A nanobody against a trigger factor C-terminal domain

A glutamate, flanked by glutamines and hydrophobic side chains, sits in the largely helical site studied here. The target is a trigger factor C-terminal domain-containing protein from the Parcubacteria group, and the binder is a nanobody. Nothing is measured: all structures and outcomes come from computational prediction.

Target: MEDVIATYVAELLTKAGIDALPEEFKKDYLQKLRAEVEQRLGIMALGELDEDGLKKFEQIMRENETPDQKMLLEFFNKEIPDFEAKVKKTLAQFSEEFLSSAAKLMDLKKAE

Starting nanobody: EVQLVESGGGLVQAGGSLRLSCVASGILVVVSTLAWYRQPPGNERDWVATIGFGRIEYADSVKGRFTVSRDNAKNTLYLQMNSLEPEDTATYYCWDYNNSIWGQGTLVTVSS

A model of the two together, with the target as the first chain:
């Protein structure tokens, strides 16, 4: 799953045309984009947990200072009905917003 | 309003340890991508470590000596620094990738 998010972000940068930028800008953009995608998924997942699920989540975070993404995604898959579909919906919405914004920015730069 | 407040800096002898804190408000640390940076006197800020949702990365110069963690109940990011060297002398900053916000910094001085 960690590789899945990295793969998703890399593909998104390529679709936006950001892949052609200098390596320094790509590295910074990659980190910020990963941070935003991870945050959207995290907020969605925490919002979908019921009271029992939240108690279990807090236990995991107490027992593991930094649970890896595989552990967290396995937990959310178990505790959230239709989690895979909710992930796909969240990523689809993010892709649309990001690519629309990126296309607008690239058009403005060409017009300069 | 997003705020990051670092504390825990001070004077320590080489070989010693310190634990830095970064208390966050206006964000949820558990879903955020946060980092530690440091600025040695007269130099630029250098990356130290990043913690995201299910991931941690360290600069080579601190691997095995520094540990990043967080306490989600206290909304706080920590940097445990062991085996300190004079080269670790710097002002240490907390950085929020999601909002592009810096803390004010806390000074660490490592004496011979």
């Amino acid at each position: 799953m960690e590789d899945v998010i990295a793969t998703y972000v890399a593909e998104l940068l390529t679709k936006a045309g950001i892949d052609a930028l200098p390596e320094e800008f790509k590295k910074d953009y990659l980190q910020k984009l990963r941070a935003e995608v991870e945050q959207r998924l995290g907020i969605m997942a925490l919002g979908e947990l019921d009271e029992d699920g939240l108690k279990k989540f807090e236990q995991i975070m107490r027992e593991n200072e930094t649970p890896d993404q595989k552990m967290l995604l396995e937990f959310f898959n178990k505790e959230i009905p239709d989690f895979e579909a909710k992930v796909k919906k969240t990523l689809a919405q993010f892709s649309e917003e990001f690519l629309s914004s990126a296309a607008k920015l690239m058009d403005l730069k060409k017009a300069e | 309003e997003v705020q990051l407040v670092e504390s825990g800096g001070g004077l320590v002898q080489a070989g010693g340890s310190l634990r830095l804190s970064c208390v966050a408000s206006g964000i949820l640390v558990v879903v955020s991508t946060l980092a530690w940076y440091r600025q040695p006197p007269g130099n630029e800020r250098d990356w130290v470590a990043t913690i995201g949702f299910g991931r941690i990365e360290y600069a080579d110069s601190v691997k095995g000596r520094f540990t990043v963690s967080r306490d989600n109940a206290k909304n706080t990011l920590y940097l445990q620094m062991n085996s300190l060297e004079p080269e670790d002398t710097a002002t240490y900053y907390c950085w929020d990738y999601n909002n592009s916000i810096w803390g004010q910094g806390t000074l660490v001085t490592v004496s011979s």

Numbering is sequential along each chain rather than by an antibody scheme. Each round mutates the reference, meaning the best design so far. Mutated residues always belong to the binder, and the residues they contact belong to the target.

Round 1 changes Val31 to Ser and Thr33 to Ser in CDR1. Val31 rests against the target's Gln39, Gly42 and Ile43, and Thr33 against Ala35. With these mutations, the binder is predicted to bind far less tightly. No reliable placement emerges. Both serines give up methyl groups that probably help CDR1 sit against the helix.

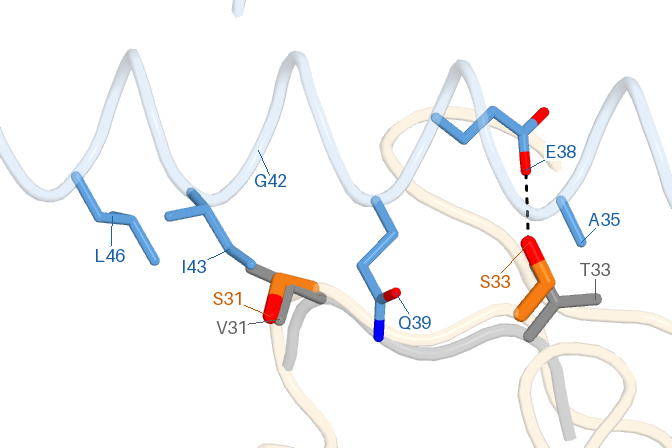
Val31 to Ser and Thr33 to Ser near target Ala35, Gln39 and Ile43, with old side chains gray, new ones orange and target residues blue. Only one of the repeated predictions is pictured each time, with dashes for its possible hydrogen bonds; a bond that most other predictions lack is treated as absent in the text.

Round 2 changes Phe53 to Asn in CDR2 and Ser100 to Phe in CDR3. Phe53 lies on the target's Gly42 and Phe76, while Ser100 grazes Lys32. With both present, the predicted hold loosens sharply. The binding position becomes uncertain. Glycine leaves room on a helix for a ring to lie flat, and a small amide may cover that space poorly.

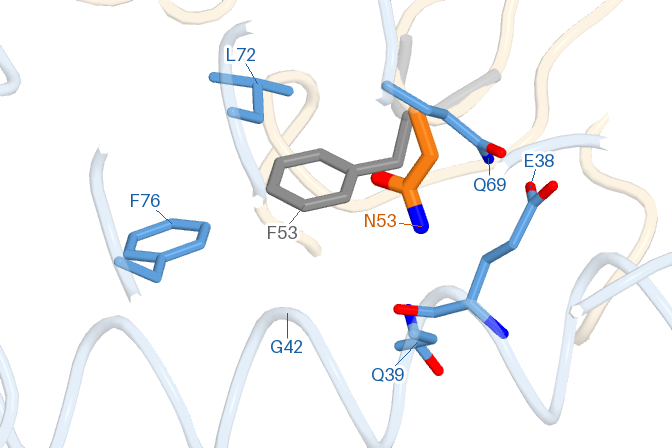
Phe53 to Asn, laid onto the reference pose, near target Gly42 and Phe76.

Round 3 changes Thr33 to Asn and Phe53 to Asp, replacing the side chains on target Ala35 and on Gly42 and Phe76, respectively. Once these are introduced, the nanobody becomes a much weaker binder in the model. It finds no convincing orientation. Aspartate would bring negative charge to a nonpolar patch near the target's Glu38, a plausible cost.

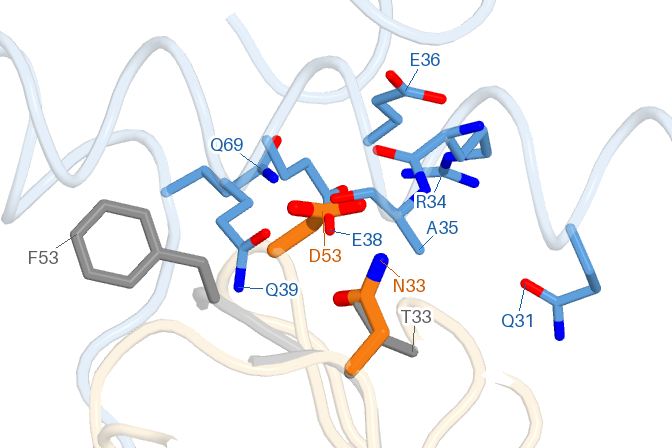
Phe53 to Asp and Thr33 to Asn, laid onto the reference pose, near target Ala35 and Glu38.

Round 4 changes Ile51 to Leu and Phe53 to Tyr in CDR2. Ile51 brushes the target's Thr66, and Phe53 covers Gly42 and Phe76. Set against the reference, this variant is a far weaker predicted binder. Although both mutations are conservative, the complex is left ill-defined. The tyrosine hydroxyl may lack room or a polar partner.

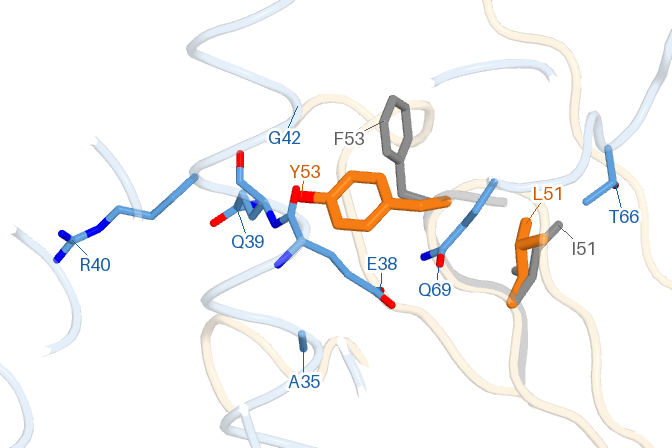
Phe53 to Tyr and Ile51 to Leu, laid onto the reference pose, near target Gly42 and Thr66.

Round 5 changes Arg55 to Asn in CDR2 and Tyr97 to Leu in CDR3. Arg55 forms a salt bridge with target Glu38 and lies against the like-charged Arg34, while Tyr97 touches Gln31. The modeled complex suggests that the pair loosens binding. Leu97 reaches Gln31, Lys32 and Ala35, but Asn55 makes no lasting contact. Losing the salt bridge may outweigh the added packing.

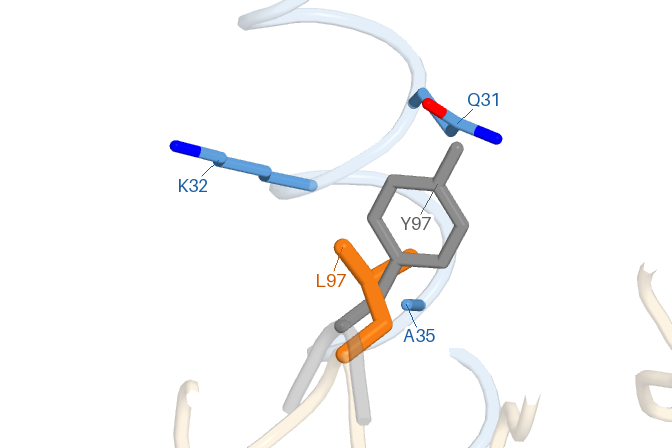
Tyr97 to Leu beside target Gln31, Lys32 and Ala35.

Round 6 changes Phe53 to Tyr and Glu57 to Tyr in CDR2. Phe53 sits on target Gly42 and Phe76, and Glu57 skims Gln31. These mutations render the binder much less sticky in the prediction. No dependable arrangement appears. Tyr53 is shared with round 4, which casts suspicion on its hydroxyl without isolating it.

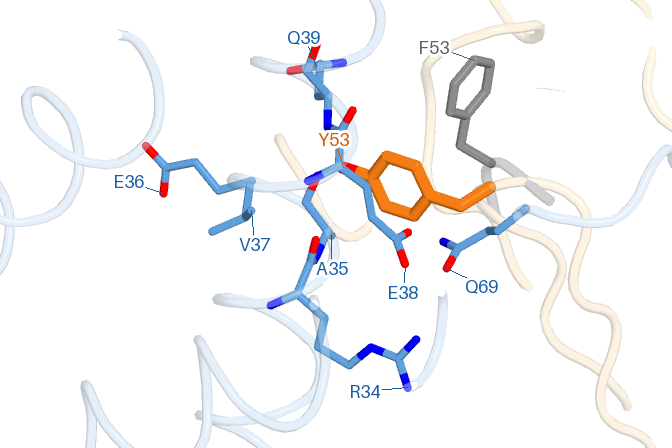
Phe53 to Tyr, laid onto the reference pose, near target Glu38, Gln39 and Gln69.

Round 7 changes Val31 to Phe and Gly52 to Tyr in CDR2. Val31 meets the target's Gln39, Gly42 and Ile43, while Gly52 just reaches Glu38. With this pair, the modeled binder appears to bind far less tightly. Its position is unresolved. Large rings replacing small residues so close to the helix probably cause crowding.

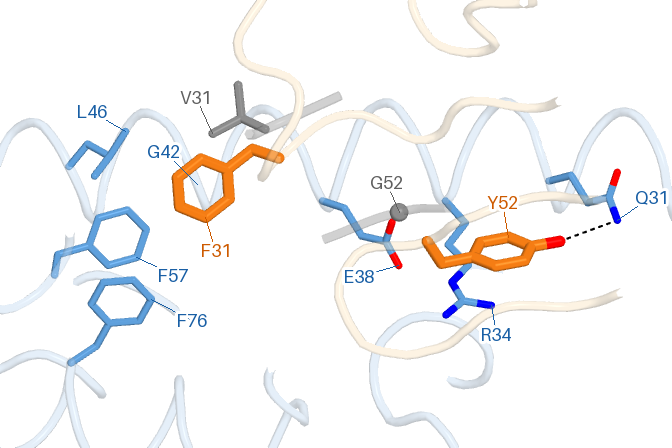
Val31 to Phe and Gly52 to Tyr near target Glu38, Gly42 and Phe57.

Round 8 changes Ser32 to Val in CDR1 and Ile51 to Leu. The original residues lightly touch target Gln39 and Thr66, respectively. Provided both are present, the hold is expected to loosen. Leu51 settles against Thr66, and the binder gains contacts with Met61 and Ala35, but its Val31 leaves Gln39, Gly42 and Ile43. CDR1 seems to shift, trading useful packing for less useful contacts.

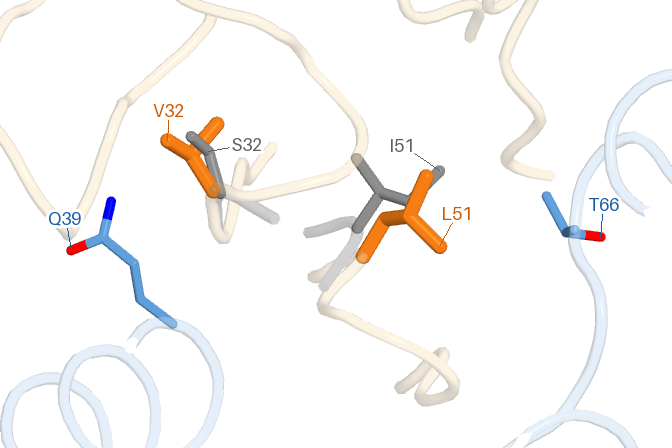
Ile51 to Leu and Ser32 to Val beside target Thr66 and Gln39.

Round 9 changes Gly52 to Gln and Gly54 to Asp in CDR2. Gly52 grazes target Glu38, and Gly54 makes a backbone-to-backbone hydrogen bond with Gln69. Once these are introduced, the design becomes a much weaker predicted binder. The model cannot place it reliably. Glutamine may be too long here, and aspartate may be repelled by Glu38.

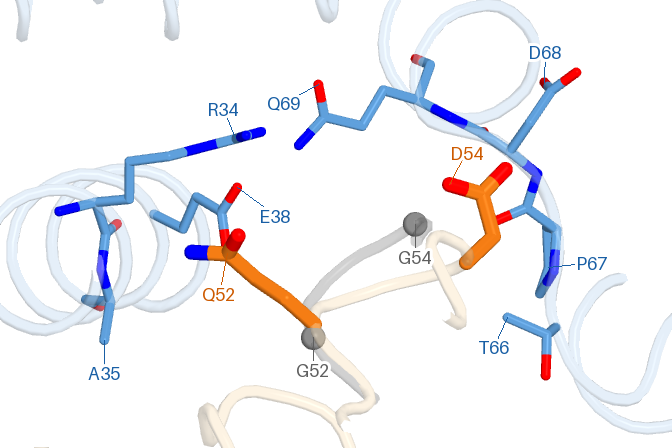
Gly54 to Asp and Gly52 to Gln, laid onto the reference pose, near target Glu38 and Gln69.

Round 10 changes Leu28 to Ile in CDR1 and Gly54 to Phe. Leu28 has no persistent target contact, and Gly54 offers its backbone bond to Gln69. Set against the reference, the variant is a stronger predicted binder, and both mutations carry forward. Phe54 nestles among the target's Ile5, Glu38, Leu41, Gln69 and Leu73, while the binder's Phe53 gains Leu46. Ile28 stays clear of the interface, so filling this largely hydrophobic pocket is the likelier explanation, though neither mutation is tested alone.

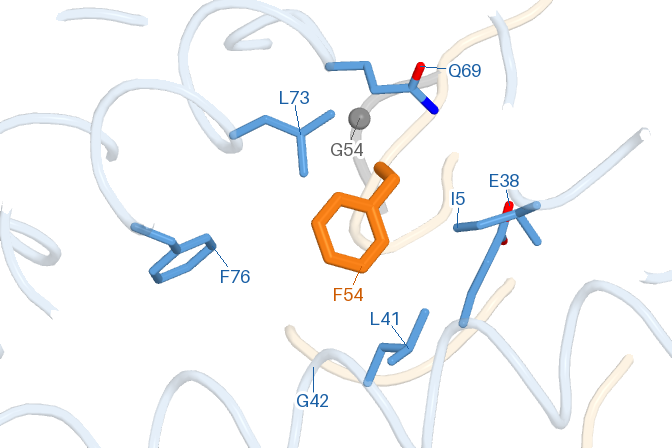
Gly54 to Phe among target Ile5, Glu38, Leu41, Gln69 and Leu73.

Round 11 changes Phe53 to Glu and Asn98 to Trp in CDR3. Phe53 now contacts target Gly42, Leu46, Phe57 and Phe76, and Asn98 hydrogen-bonds to the backbone of Ala35. The modeling suggests that these mutations greatly loosen binding. No trustworthy complex forms. Burying a carboxylate among hydrophobic residues is probably costly, and tryptophan cannot readily reproduce the amide's bond.

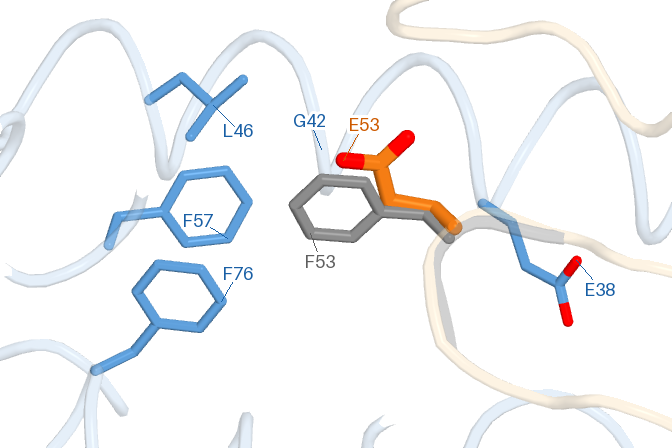
Phe53 to Glu, laid onto the reference pose, near target Gly42, Leu46, Phe57 and Phe76.

Round 12 changes Phe54 to Asn and Ile56 to Ser in CDR2. Phe54 occupies the pocket by target Ile5, Leu41 and Leu73, and Ile56 leans on Thr66. The pair renders the binder far less sticky, as computed. Asn54 touches only Gln69, making the backbone bond, and Ser56 scarcely reaches Thr66. That bond apparently cannot replace the lost nonpolar packing.

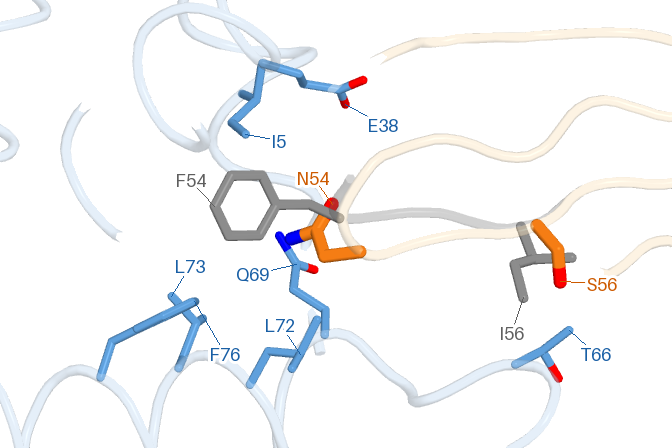
Phe54 to Asn and Ile56 to Ser near target Ile5, Thr66, Gln69 and Leu73.

Round 13 changes Val31 to Ser and Arg55 to Trp. In this reference, Val31 rests on target Gln39 and Ile43 and bonds to Gln39 through its backbone, while Arg55 bonds to Gln31 and pairs with Glu38. With these mutations, the binder appears in the model to bind less tightly. Ser31 only brushes Gln39, and Trp55 lies on Arg34 and Glu38 without a salt bridge. New hydrogen bonds elsewhere to Glu38 and Gln31 seemingly fail to compensate.

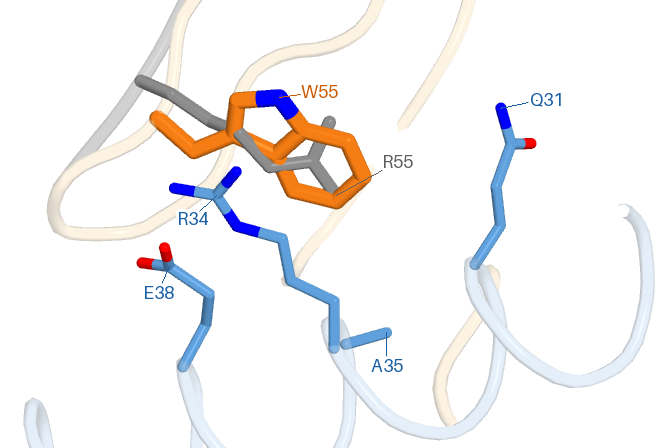
Arg55 to Trp beside target Gln31, Arg34 and Glu38.

Round 14 changes Val31 to Phe and Phe53 to Tyr. Val31 contacts target Gln39 and Ile43, and Phe53 the patch around Gly42 and Phe76. Provided both are present, the predicted hold loosens greatly. The binder has no well-defined seat. Each mutation enlarges a side chain that may already fit snugly.

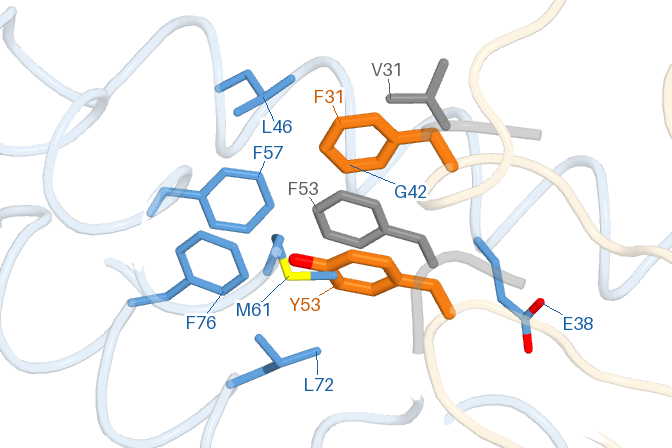
Phe53 to Tyr and Val31 to Phe near target Gly42, Leu46, Phe57 and Phe76.

Round 15 changes Val31 to Glu and Arg55 to Asn. Val31 lies on target Gln39 and Ile43, and Arg55 pairs with Glu38. Once these are introduced, the nanobody becomes a far weaker binder by prediction. Its orientation is uncertain. Adding a negative charge while removing a positive one probably suits the surface around Glu38 poorly.

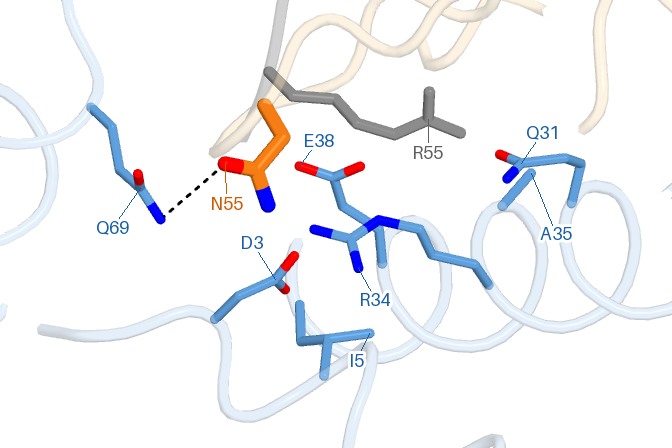
Arg55 to Asn near target Arg34 and Glu38.

Round 16 changes Thr33 to His and Phe54 to Gln. Thr33 touches target Ala35 and now hydrogen-bonds to Glu38, while Phe54 fills its pocket. Against the reference, this variant is a much weaker modeled binder. No credible placement results. Histidine may crowd the helix, and glutamine is likely too polar for the pocket.

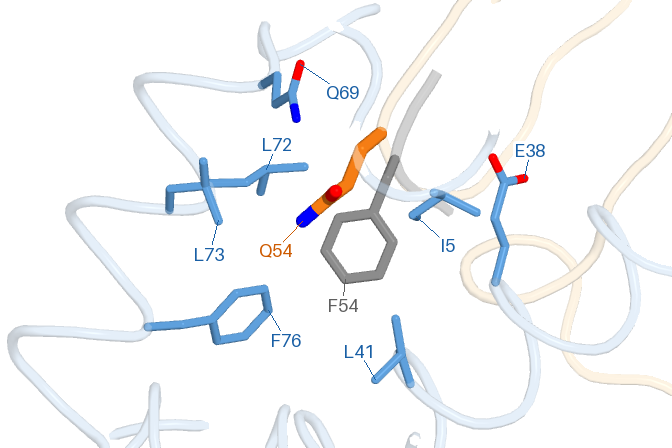
Phe54 to Gln near target Ile5, Leu41 and Leu73.

Round 17 changes Ser32 to Thr and Asn98 to Thr. Ser32 skims target Gln39, and Asn98 bonds to the backbone of Ala35. The modeled complex suggests that the pair loosens binding. Thr98 makes a backbone hydrogen bond with Lys32 instead, Thr32 still only skims Gln39, and the binder's Val31 loses Gln39. As in round 8, a branched side chain at position 32 may unsettle its neighbor.

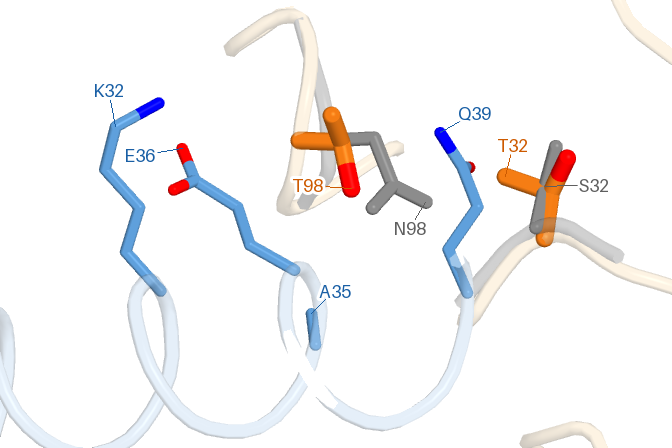
Asn98 to Thr and Ser32 to Thr near target Lys32, Ala35 and Gln39.

Round 18 changes Arg55 to Lys and Asn98 to Ile. Arg55 engages target Gln31, Arg34 and Glu38, and Asn98 engages Ala35. These mutations leave the binder about as sticky as before in the prediction, and the reference stands. Lys55 gives up the salt bridge and touches Glu2 and Gln69, while Ile98 lies along Ala35, Glu36 and Gln39. This packing, with new bonds from the CDR2 backbone to Glu38, may offset the lost polar contacts.

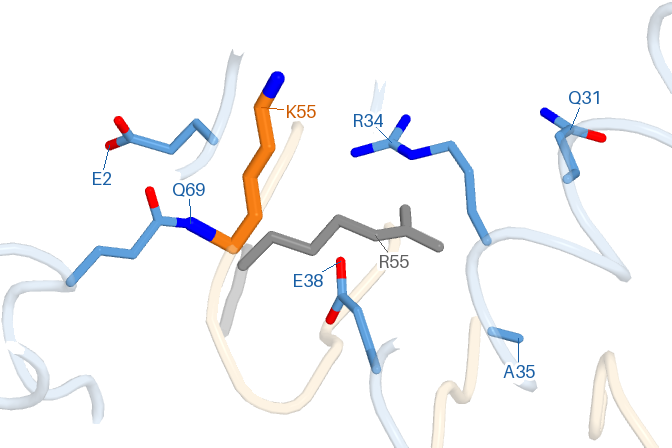
Arg55 to Lys near target Glu2, Arg34, Glu38 and Gln69.

Round 19 changes Val30 to Leu in CDR1 and Gly52 to Ser. Val30 rests on target Phe57, and Gly52 grazes Glu38. With this pair, the binder is predicted to bind more tightly, and both mutations are kept. Ser52 hydrogen-bonds to Glu38, while Leu30 only brushes Leu46, Phe57 and Met61. The binder's Phe53 gains Leu72, and its Phe54 makes the backbone bond to Gln69. A small hydroxyl plausibly fits where tyrosine and glutamine may not, although Leu30 could also contribute.

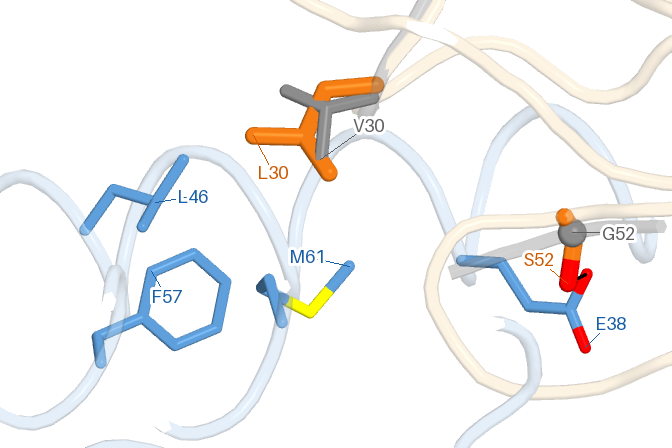
Val30 to Leu and Gly52 to Ser near target Glu38, Leu46, Phe57 and Met61.

The best design overall is the round 19 variant, carrying Leu28 to Ile, Val30 to Leu, Gly52 to Ser and Gly54 to Phe. Its predicted binding is far stronger than that of the starting nanobody, and its interface is modeled with confidence.

Final nanobody: EVQLVESGGGLVQAGGSLRLSCVASGIIVLVSTLAWYRQPPGNERDWVATISFFRIEYADSVKGRFTVSRDNAKNTLYLQMNSLEPEDTATYYCWDYNNSIWGQGTLVTVSS

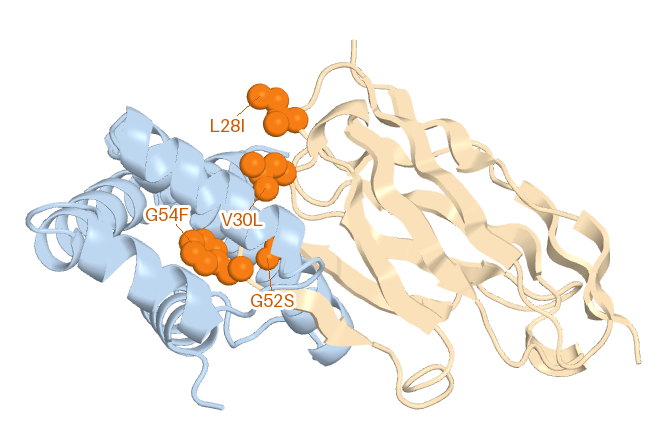
The whole final complex, with the target pale blue, the binder pale orange and side chains that differ from the start as orange spheres.

Since mutations come in pairs, preferences at single positions remain inferences. The predictions favor adjacent phenylalanines in CDR2: Phe53 over the target's Gly42, Leu46, Phe57, Leu72 and Phe76, and Phe54 in the pocket lined by Ile5, Leu41 and Leu72. The target's Glu38 is well served by a small hydrogen-bond donor, the binder's Ser52, and a salt bridge from Arg55, though lysine there is tolerated alongside Ile98.

Around that core, the predictions favor compact Val31 and Thr33 against the target's Ile43 and Ala35, an unbranched Ser32, and nonpolar Ile56 on the target's Thr66. Binder position 98 can meet the helix through asparagine's hydrogen bond or, with Lys55, isoleucine's packing. They disfavor polar or acidic replacements for either phenylalanine, even tyrosine at 53, as well as serine or glutamate at 31 and bulky side chains at 31, 33 and 52.